# Reading a minibinder's interface with Protein C10

The binder covers a mostly helical surface of Protein C10 from Panpulmonata, where methionine, leucine and phenylalanine side chains lie among glutamines and arginines.

Target sequence: MAYGKPHLTLHECKGALRDILDTFNLPENVAKLDEARLAAGNDMLKSMQNIFPTATQMQIQVIERYGFLADGEGLVQFTKVVRSYEDQDPDVRLLNSQLRSILLPPVTVTHPNVNQNGGS

Starting design, a 66-residue minibinder: MSLEEKASRALSELKKGKIDEDEAIRILIELLEEKGMYDEKLVKSLRKNSSKETIAYFFLWLIIET

The predicted pose of the binder on its target:
């Protein structure tokens, strides 16, 4: 297995982000993600057991085509590349925001009287 | 040391077996508190229902989210 610390141009970074989002939107992947969301409900631990692993595996397959390792280390390196452009490019900020919303839903800290224990 | 660096170190040490799951959970809870995500139900669930894999994904998420 070949690996490295790839650098992406701004255009390649946007392309990779769009490819990831397109992959999430493939009908079979939408179904998998919807199933994971139903299994997790609003539970942070169940999200880390169901949503995040499912979504990151899809993301890893895409970034491998851009030269990143097909594992968590590659995912971390890809994230660093995205952050390097996020401060200077509004499109990267928007695309990354969309990516993050799919990876894990917003988390409420110190939960008020909202019913978050609702299962299926 | 930043939250990202702390999470990266903990994930590496967990994968290498330098810390066990109990130590990893303690570190994870500390990082969640630093991020403003401390919740007693979450802590209870982590202690009861976590695997090494789940803890590792949590650290990975912290690295990515921050």
């Amino acid at each position: 297995m070949a690996y490295g610390k790839p650098h992406l141009t701004l255009h390649e970074c946007k392309g990779a982000l769009r490819d990831i989002l397109d992959t999430f939107n493939l009908p079979e992947n939408v179904a998998k993600l919807d199933e994971a969301r139903l299994a997790a409900g609003n539970d942070m631990l169940k999200s880390m057991q169901n949503i995040f692993p499912t979504a990151t595996q899809m993301q890893i397959q895409v970034i491998e085509r851009y030269g990143f390792l097909a594992d968590g280390e590659g995912l971390v390196q890809f994230t660093k590349v995205v952050r390097s452009y996020e401060d200077q490019d509004p499109d990267v900020r928007l695309l990354n925001s969309q990516l993050r919303s799919i990876l894990l839903p917003p988390v409420t800290v110190t939960h008020p009287n909202v019913n978050q224990n609702g299962g299926s | 040391m930043s939250l990202e660096e702390k999470a990266s170190r903990a994930l590496s040490e967990l994968k290498k077996g330098k810390i066990d799951e109990d130590e990893a959970i303690r570190i994870l809870i500390e990082l969640l508190e630093e991020k403003g995500m401390y919740d007693e139900k979450l802590v209870k669930s982590l202690r009861k229902n976590s695997s090494k894999e789940t803890i590792a994904y949590f650290f990975l998420w912290l690295i990515i989210e921050t």

All structures and outcomes here are computed, and none is measured. Each candidate applies its edits to the incumbent, the best binder so far.

## Candidate 1

Is the Glu4→Leu, Lys41→Tyr, Tyr57→Ser variant an improvement over the starting design?

Result: No, it is a predicted step backward. In binder helix 4, Tyr57 rests against target Phe52 and Pro53 and hydrogen-bonds to target Gln57. Serine trades these for contact with target Met48, including a hydrogen bond to its backbone. Losing the ring probably outweighs Leu4's new contact with target Lys80.

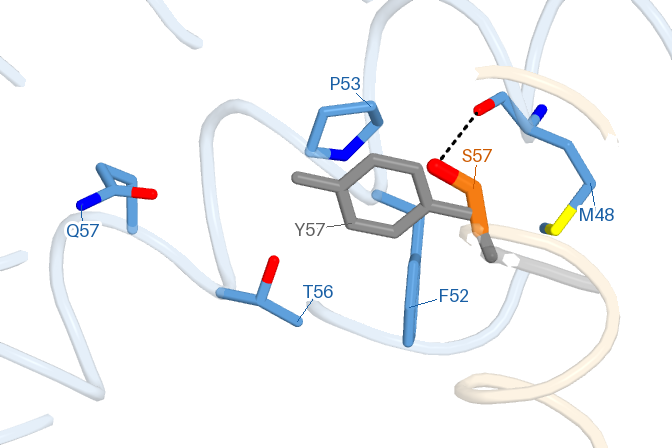
Tyr57→Ser beside target Met48, Phe52, Pro53 and Gln57, with the old side chain gray, the new one orange and target residues blue. The close-ups each come from a single predicted structure, whose polar contacts are dashed; only those that persist from model to model count as bonds in the text.

## Candidate 2

Is binding diminished in the Glu4→Arg, Leu11→Tyr, Glu65→Met variant?

Result: No, predicted binding is enhanced, and this becomes the incumbent. At the end of helix 4, Met65 replaces a salt bridge to target Arg100 with packing against Arg100, Leu103 and Leu104. In helix 1, Tyr11 newly reaches target Gly72, and Arg4 lies against target Arg83 despite their like charges. Added packing plausibly explains the gain, though no edit is isolated.

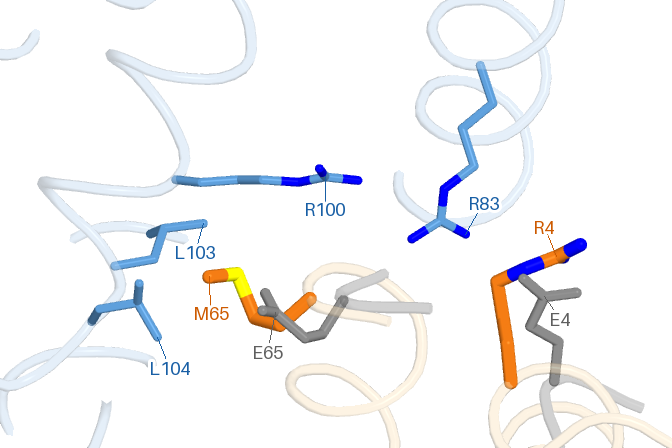
Glu65→Met and Glu4→Arg with target Arg83, Arg100, Leu103 and Leu104.

## Candidate 3

If the incumbent acquires Glu33→Lys, Lys35→Ala and Ile63→Val, which way does binding move?

Result: Upward, by prediction, and all three edits carry forward. In helix 4, the shorter Val63 gives up packing against target Val76 but keeps its backbone hydrogen bond to target Arg83. Positions 33 and 35, in helix 2, have no lasting target contact before or after. The contacts do not explain this gain.

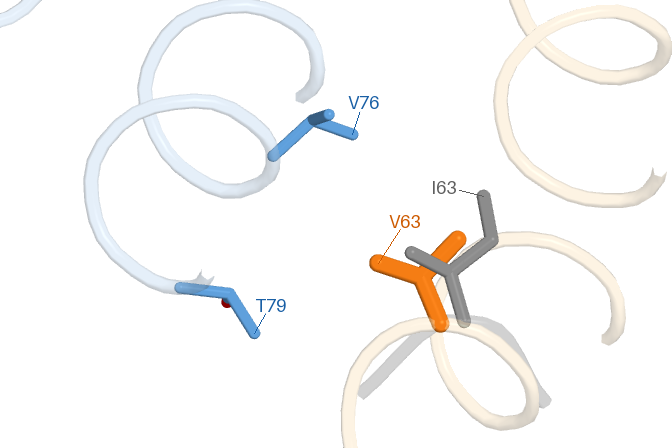
Ile63→Val beside target Val76 and Thr79.

## Candidate 4

How do Arg4→Ile, Ser8→Gln and Phe58→Ile look for binding?

Result: Poor; predicted binding deteriorates sharply. Phe58, in helix 4, spans target Met44 and Met48, whereas isoleucine reaches only Met48. Methionines pack well around aromatic rings, so this loss may outweigh Gln8's new contacts with target Val76 and Lys80.

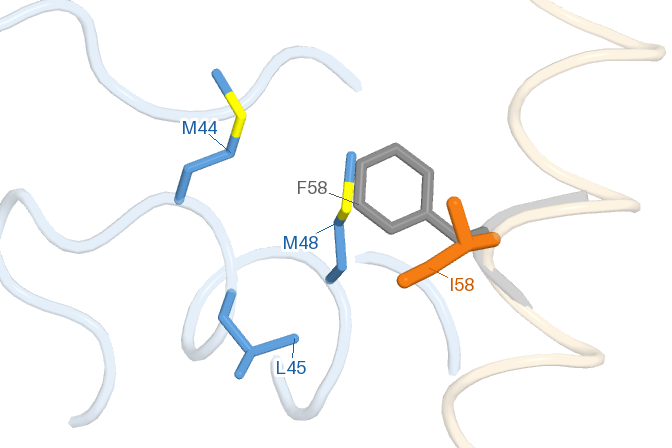
Phe58→Ile beside target Met44, Leu45 and Met48.

## Candidate 5

Do Arg4→Glu, Tyr11→Leu and Val63→Thr hurt binding?

Result: Yes, they hurt predicted binding. Glu4 forms a salt bridge with target Arg83, but Leu11 loses the tyrosine's hold on target Gly72 and Glu73. Thr63 meets target Val76 while dropping the backbone bond to Arg83. Pairing the charges apparently cannot repay these losses.

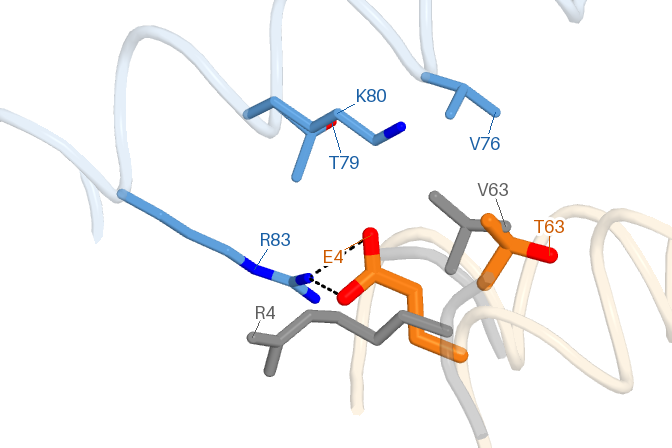
Val63→Thr and Arg4→Glu with target Val76 and Arg83.

## Candidate 6

Do Asp39→Thr, Ser45→Gln and Leu46→Ile strengthen binding?

Result: No, modelled binding stays about the same, and the incumbent stands. In binder helix 3, Gln45 exchanges packing against target Leu45 for a hydrogen bond to target Asp43, perhaps an even trade. Position 46 still only grazes Leu45, and loop position 39 remains unengaged.

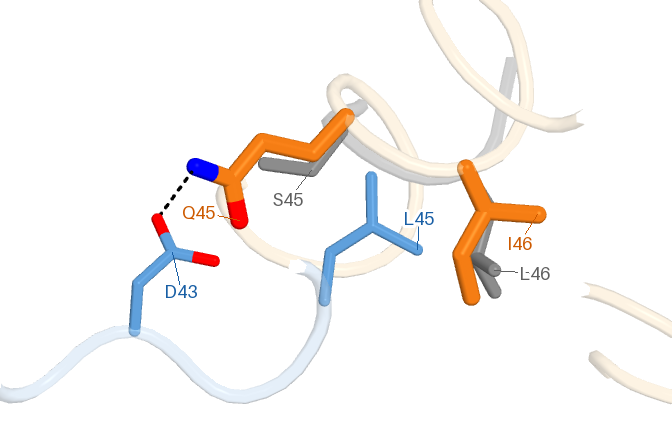
Ser45→Gln and Leu46→Ile beside target Asp43 and Leu45.

## Candidate 7

Is the Asp39→Asn, Ser50→Lys, Met65→Tyr variant an improvement over the incumbent?

Result: No, it is a large predicted step backward. Tyr65 keeps target Leu104 but loses Arg100 and Leu103, suggesting that a rigid ring fits poorly where flexible methionine settles. Neither new loop residue, Asn39 or Lys50, holds a target contact.

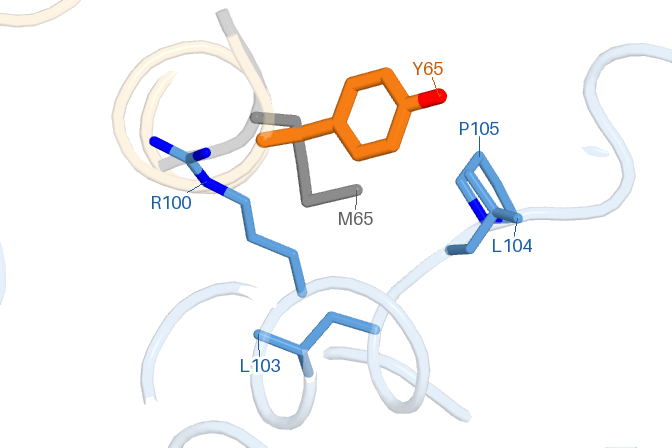
Met65→Tyr beside target Arg100, Leu103 and Leu104.

## Candidate 8

Is binding diminished in the Leu46→Ala, Ser50→Asn, Thr54→Met variant?

Result: Yes, predicted binding is greatly diminished. Thr54, early in helix 4, sits against target Gln49, while the longer methionine finds no stable partner. Positions 46 and 50 stop brushing target Leu45. The binder's Phe58 also loses target Met44, and its Trp61 loses a hydrogen bond to the target's Leu103 backbone, so the helix may be seated less well.

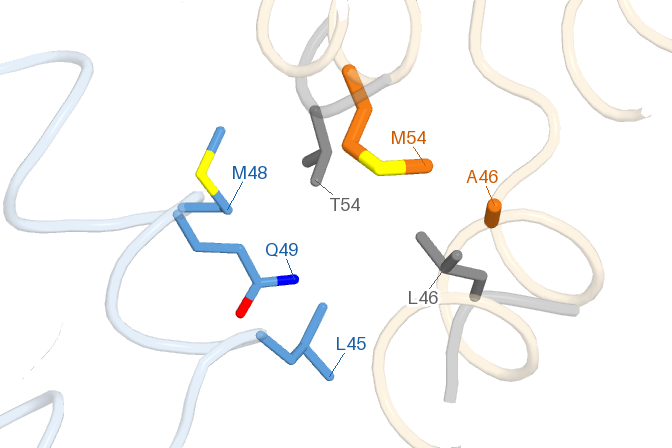
Thr54→Met and Leu46→Ala with target Leu45, Met48 and Gln49.

## Candidate 9

If the incumbent acquires Asp22→Glu, Asp39→Thr and Ser45→Gln, where does binding go?

Result: Probably nowhere; the prediction stays flat, and the edits are not kept. Binder Gln45 again hydrogen-bonds to target Asp43, this time retaining target Leu45, while positions 22 and 39 stay out of contact. The new bond may merely replace one with water.

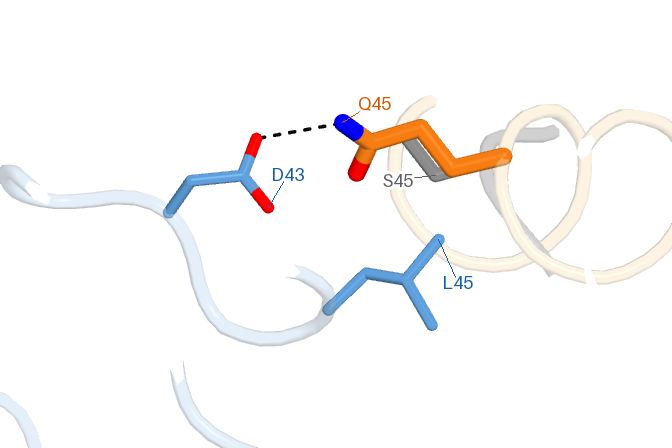
Ser45→Gln beside target Asp43 and Leu45.

## Candidate 10

How do Ser12→Ala, Tyr57→Glu and Phe58→Tyr look for binding?

Result: Very poor; computed binding falls steeply. Binder Glu57 loses target Pro53, Thr56 and Gln57 and puts a charge beside nonpolar Phe52, probably at a cost. Tyr58 touches target Leu45 and Met48 but loses Met44, so keeping a ring does not guarantee the same fit. Ala12 gives up only a glancing contact with target Glu73.

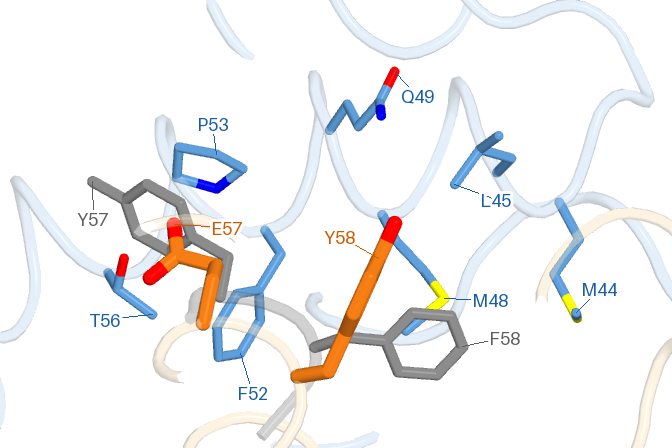
Tyr57→Glu and Phe58→Tyr with target Met44, Met48, Phe52 and Pro53.

## Candidate 11

Do Asp39→Leu, Tyr57→Phe and Leu60→Phe hurt binding?

Result: Yes, predicted binding suffers badly. The binder cannot be placed reliably, so its new contacts are unknown. Phe57 lacks the hydroxyl suited to bonding with target Gln57, and Phe60 might crowd the spot where helix 4's Leu60 meets target Phe52 and Gly72. Both explanations are conjecture.

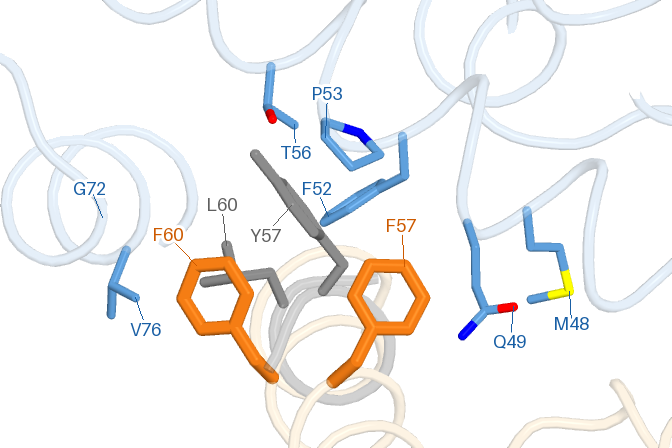
Tyr57→Phe and Leu60→Phe with target Phe52, Pro53, Gly72 and Val76.

## Candidate 12

Do Arg4→Asp, Ser8→Trp and Phe58→Leu strengthen binding?

Result: No, binding is expected to get much weaker. Leu58 keeps target Met48 but misses Met44, and the short Asp4 lets go of target Arg83. Trp8 gains target Glu73 and Val76, yet nearby binder Tyr11 loses target Gly72. Extra bulk on helix 1 does not appear to compensate.

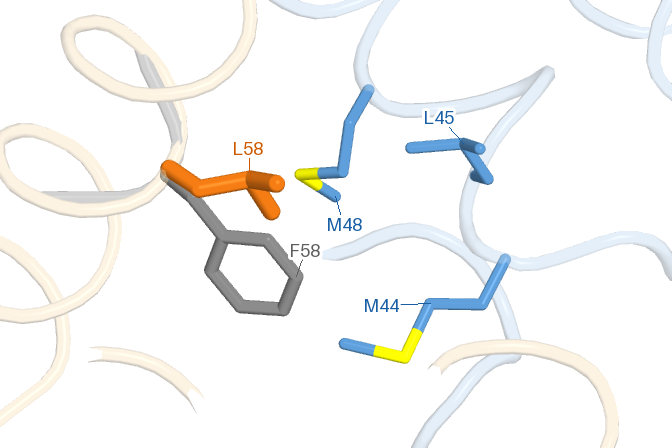
Phe58→Leu beside target Met44, Leu45 and Met48.

## Candidate 13

Is the Arg4→Gln, Phe58→Gly, Trp61→Phe variant an improvement?

Result: No, it is a major predicted setback. Gly58, lacking a side chain, scarcely meets the target. Trp61 covers target Met44, Met48 and Phe52 and hydrogen-bonds to the Leu103 backbone; phenylalanine has no ring NH to donate and touches only Phe52 and Leu104. Gln4 still meets target Arg83, so uncovering the methionines is a likelier cause.

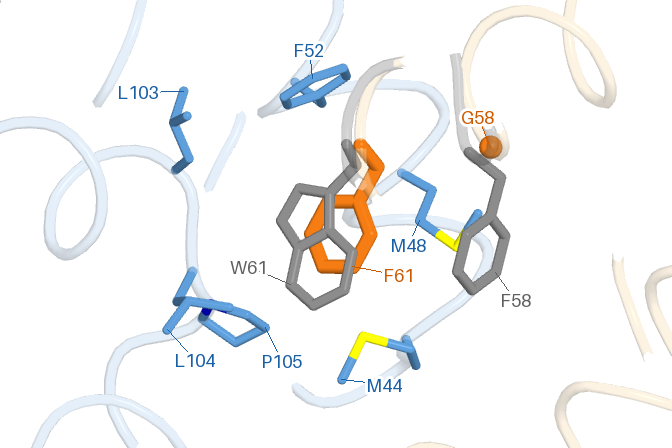
Trp61→Phe and Phe58→Gly with target Met44, Met48, Phe52 and Leu103.

## Candidate 14

Is binding diminished in the Tyr57→Trp, Leu60→Tyr, Ile64→Trp variant?

Result: Yes, modelled binding is severely diminished. Trp57 adds target Leu75 but loses the bond to target Gln57, and Tyr60 moves from target Phe52 and Gly72 to Leu75 and Val76. Trp64, late in helix 4, leaves target Phe52 and Leu75 for a patch including Thr79, Asn96 and Leu99. Binder Met65 meanwhile loses target Arg100 and Leu103. The larger rings seem to disrupt a close fit.

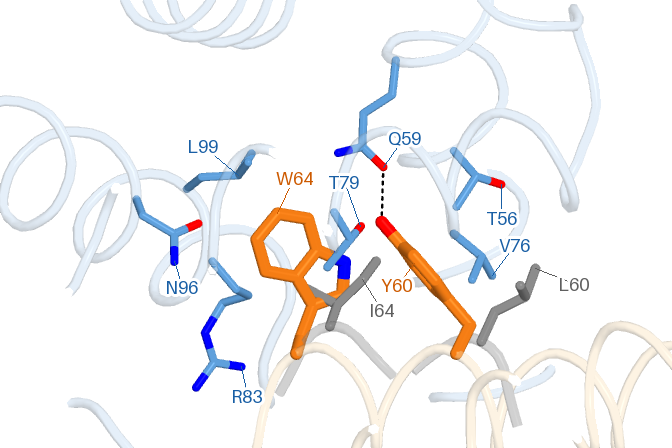
Ile64→Trp and Leu60→Tyr with target Val76, Thr79, Asn96 and Leu99.

## Candidate 15

If the incumbent acquires Asp39→Asn, Leu60→Arg and Val63→Leu, which way does binding move?

Result: Far downward, by prediction. Arg60 leaves target Phe52, and Leu63 loses the backbone bond to target Arg83; both now touch target Val76. Asn39 remains unengaged. The binder shifts on the target, possibly because a charged side chain suits leucine's nonpolar seat poorly.

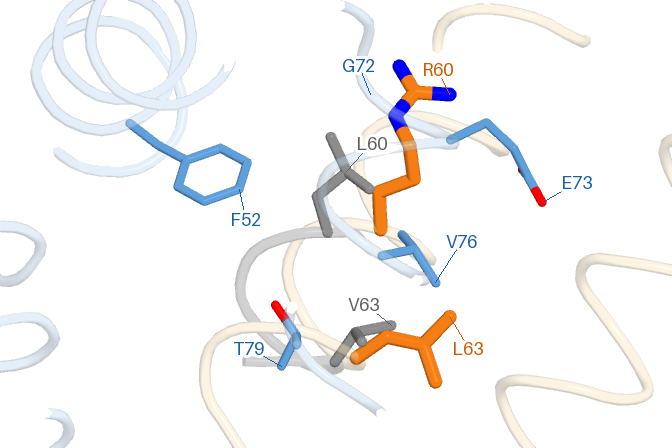
Leu60→Arg and Val63→Leu with target Phe52, Gly72 and Val76.

## Candidate 16

How do Arg4→Lys, Met37→Leu and Phe58→Leu look for binding?

Result: Poor; predicted binding deteriorates greatly. Lys4 meets target Arg83 much as arginine does, and loop position 37 loses only a faint touch on target Met44. Leu58 again reaches target Met48 without Met44, making the missing ring the leading suspect.

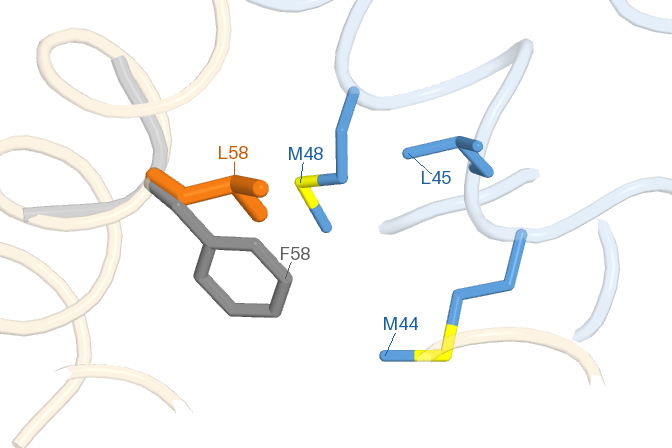
Phe58→Leu with target Met44, Leu45 and Met48.

## Candidate 17

Do Ser8→Glu, Asn49→Lys and Met65→Gln hurt binding?

Result: Yes, they hurt computed binding. Gln65 is similar in length to methionine but polar, and it keeps target Leu104 while losing Arg100 and Leu103. Glu8's new salt bridge to target Lys80 apparently falls short of compensating. Binder position 49 stays at the fringe of the interface.

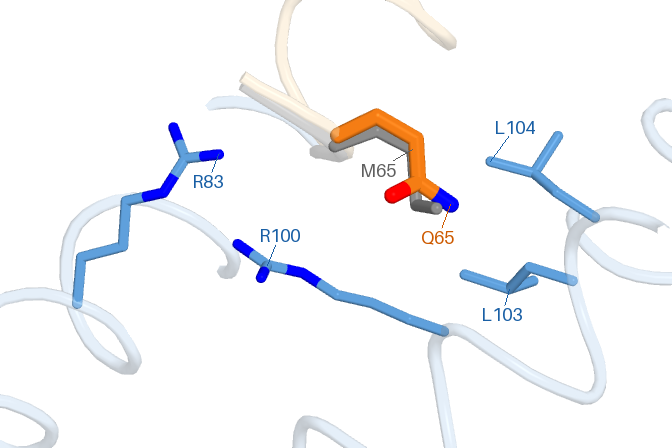
Met65→Gln beside target Arg100, Leu103 and Leu104.

## Candidate 18

Do Arg4→Glu, Tyr11→Leu and Met65→Thr strengthen binding?

Result: No, predicted binding gets far weaker. The short Thr65 only skims target Arg100 and Leu103 and loses Leu104, while Leu11 gives up target Gly72 and Glu73. Glu4 still lies against target Arg83. Thinner packing at both 11 and 65 is the probable cause.

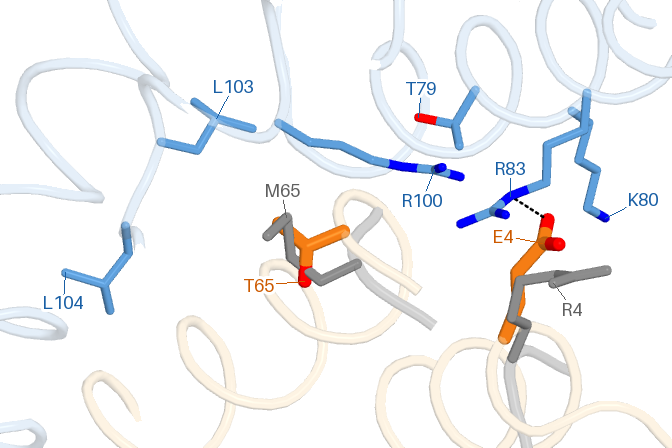
Met65→Thr and Arg4→Glu with target Arg83, Arg100, Leu103 and Leu104.

## Candidate 19

Is the Arg4→Tyr, Tyr11→Lys, Leu42→Tyr variant an improvement over the incumbent?

Result: No, it is a long step backward in predicted binding. Tyr4 retains target Arg83, and Tyr42, in helix 3, retains target Met44. Lys11, however, hardly reaches target Gly72 and Glu73, and binder Leu60 loses Gly72 too. A flat ring may cover the backbone exposed at glycine better than lysine or leucine can.

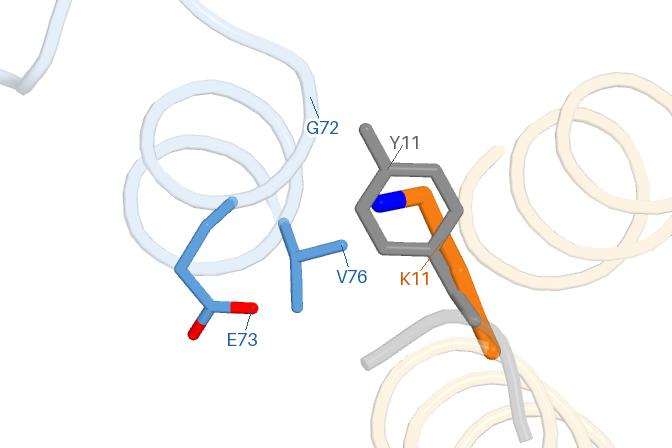
Tyr11→Lys beside target Gly72, Glu73 and Val76.

## The best design and what the target wants

Candidate 3 is the best overall, with a confidently modelled interface and far better predicted binding than the start. It carries Glu4→Arg, Leu11→Tyr, Glu33→Lys, Lys35→Ala, Ile63→Val and Glu65→Met.

Final sequence: MSLREKASRAYSELKKGKIDEDEAIRILIELLKEAGMYDEKLVKSLRKNSSKETIAYFFLWLVIMT

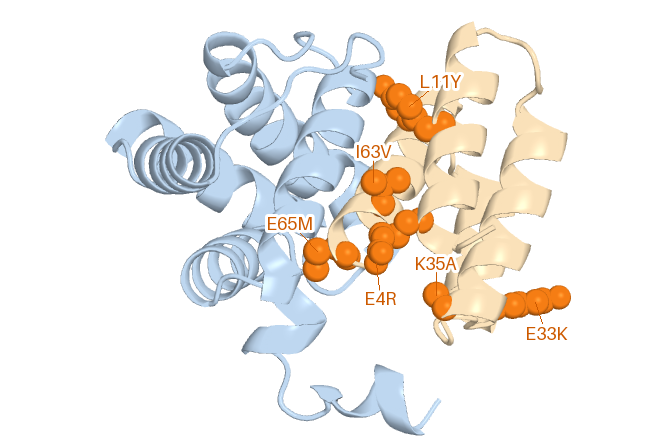
The final complex, with the target pale blue, the binder pale orange and side chains that differ from the start as orange spheres.

Because the edits come in groups, preferences at single positions are inferred. The predictions favor a closely fitted, largely nonpolar face on binder helix 4. Tyr57 supplies a ring for target Phe52 and Pro53 and a hydrogen bond to target Gln57. Phe58 and Trp61 cover target Met44 and Met48, the medium-sized Leu60 and Ile64 meet target Phe52, and compact Thr54 sits against target Gln49.

Around this core, the predictions favor a flexible, nonpolar methionine at 65 for target Arg100, Leu103 and Leu104, a tyrosine at 11 over target Gly72, and a helix end whose backbone bonds to target Arg83 and Arg100. They disfavor smaller replacements for the core aromatics, charge at 57 or 60, and bulky rings at 60, 64 or 65. Extra hydrogen bonds or salt bridges at the rim bring no evident predicted gain and do not appear to make up for lost packing.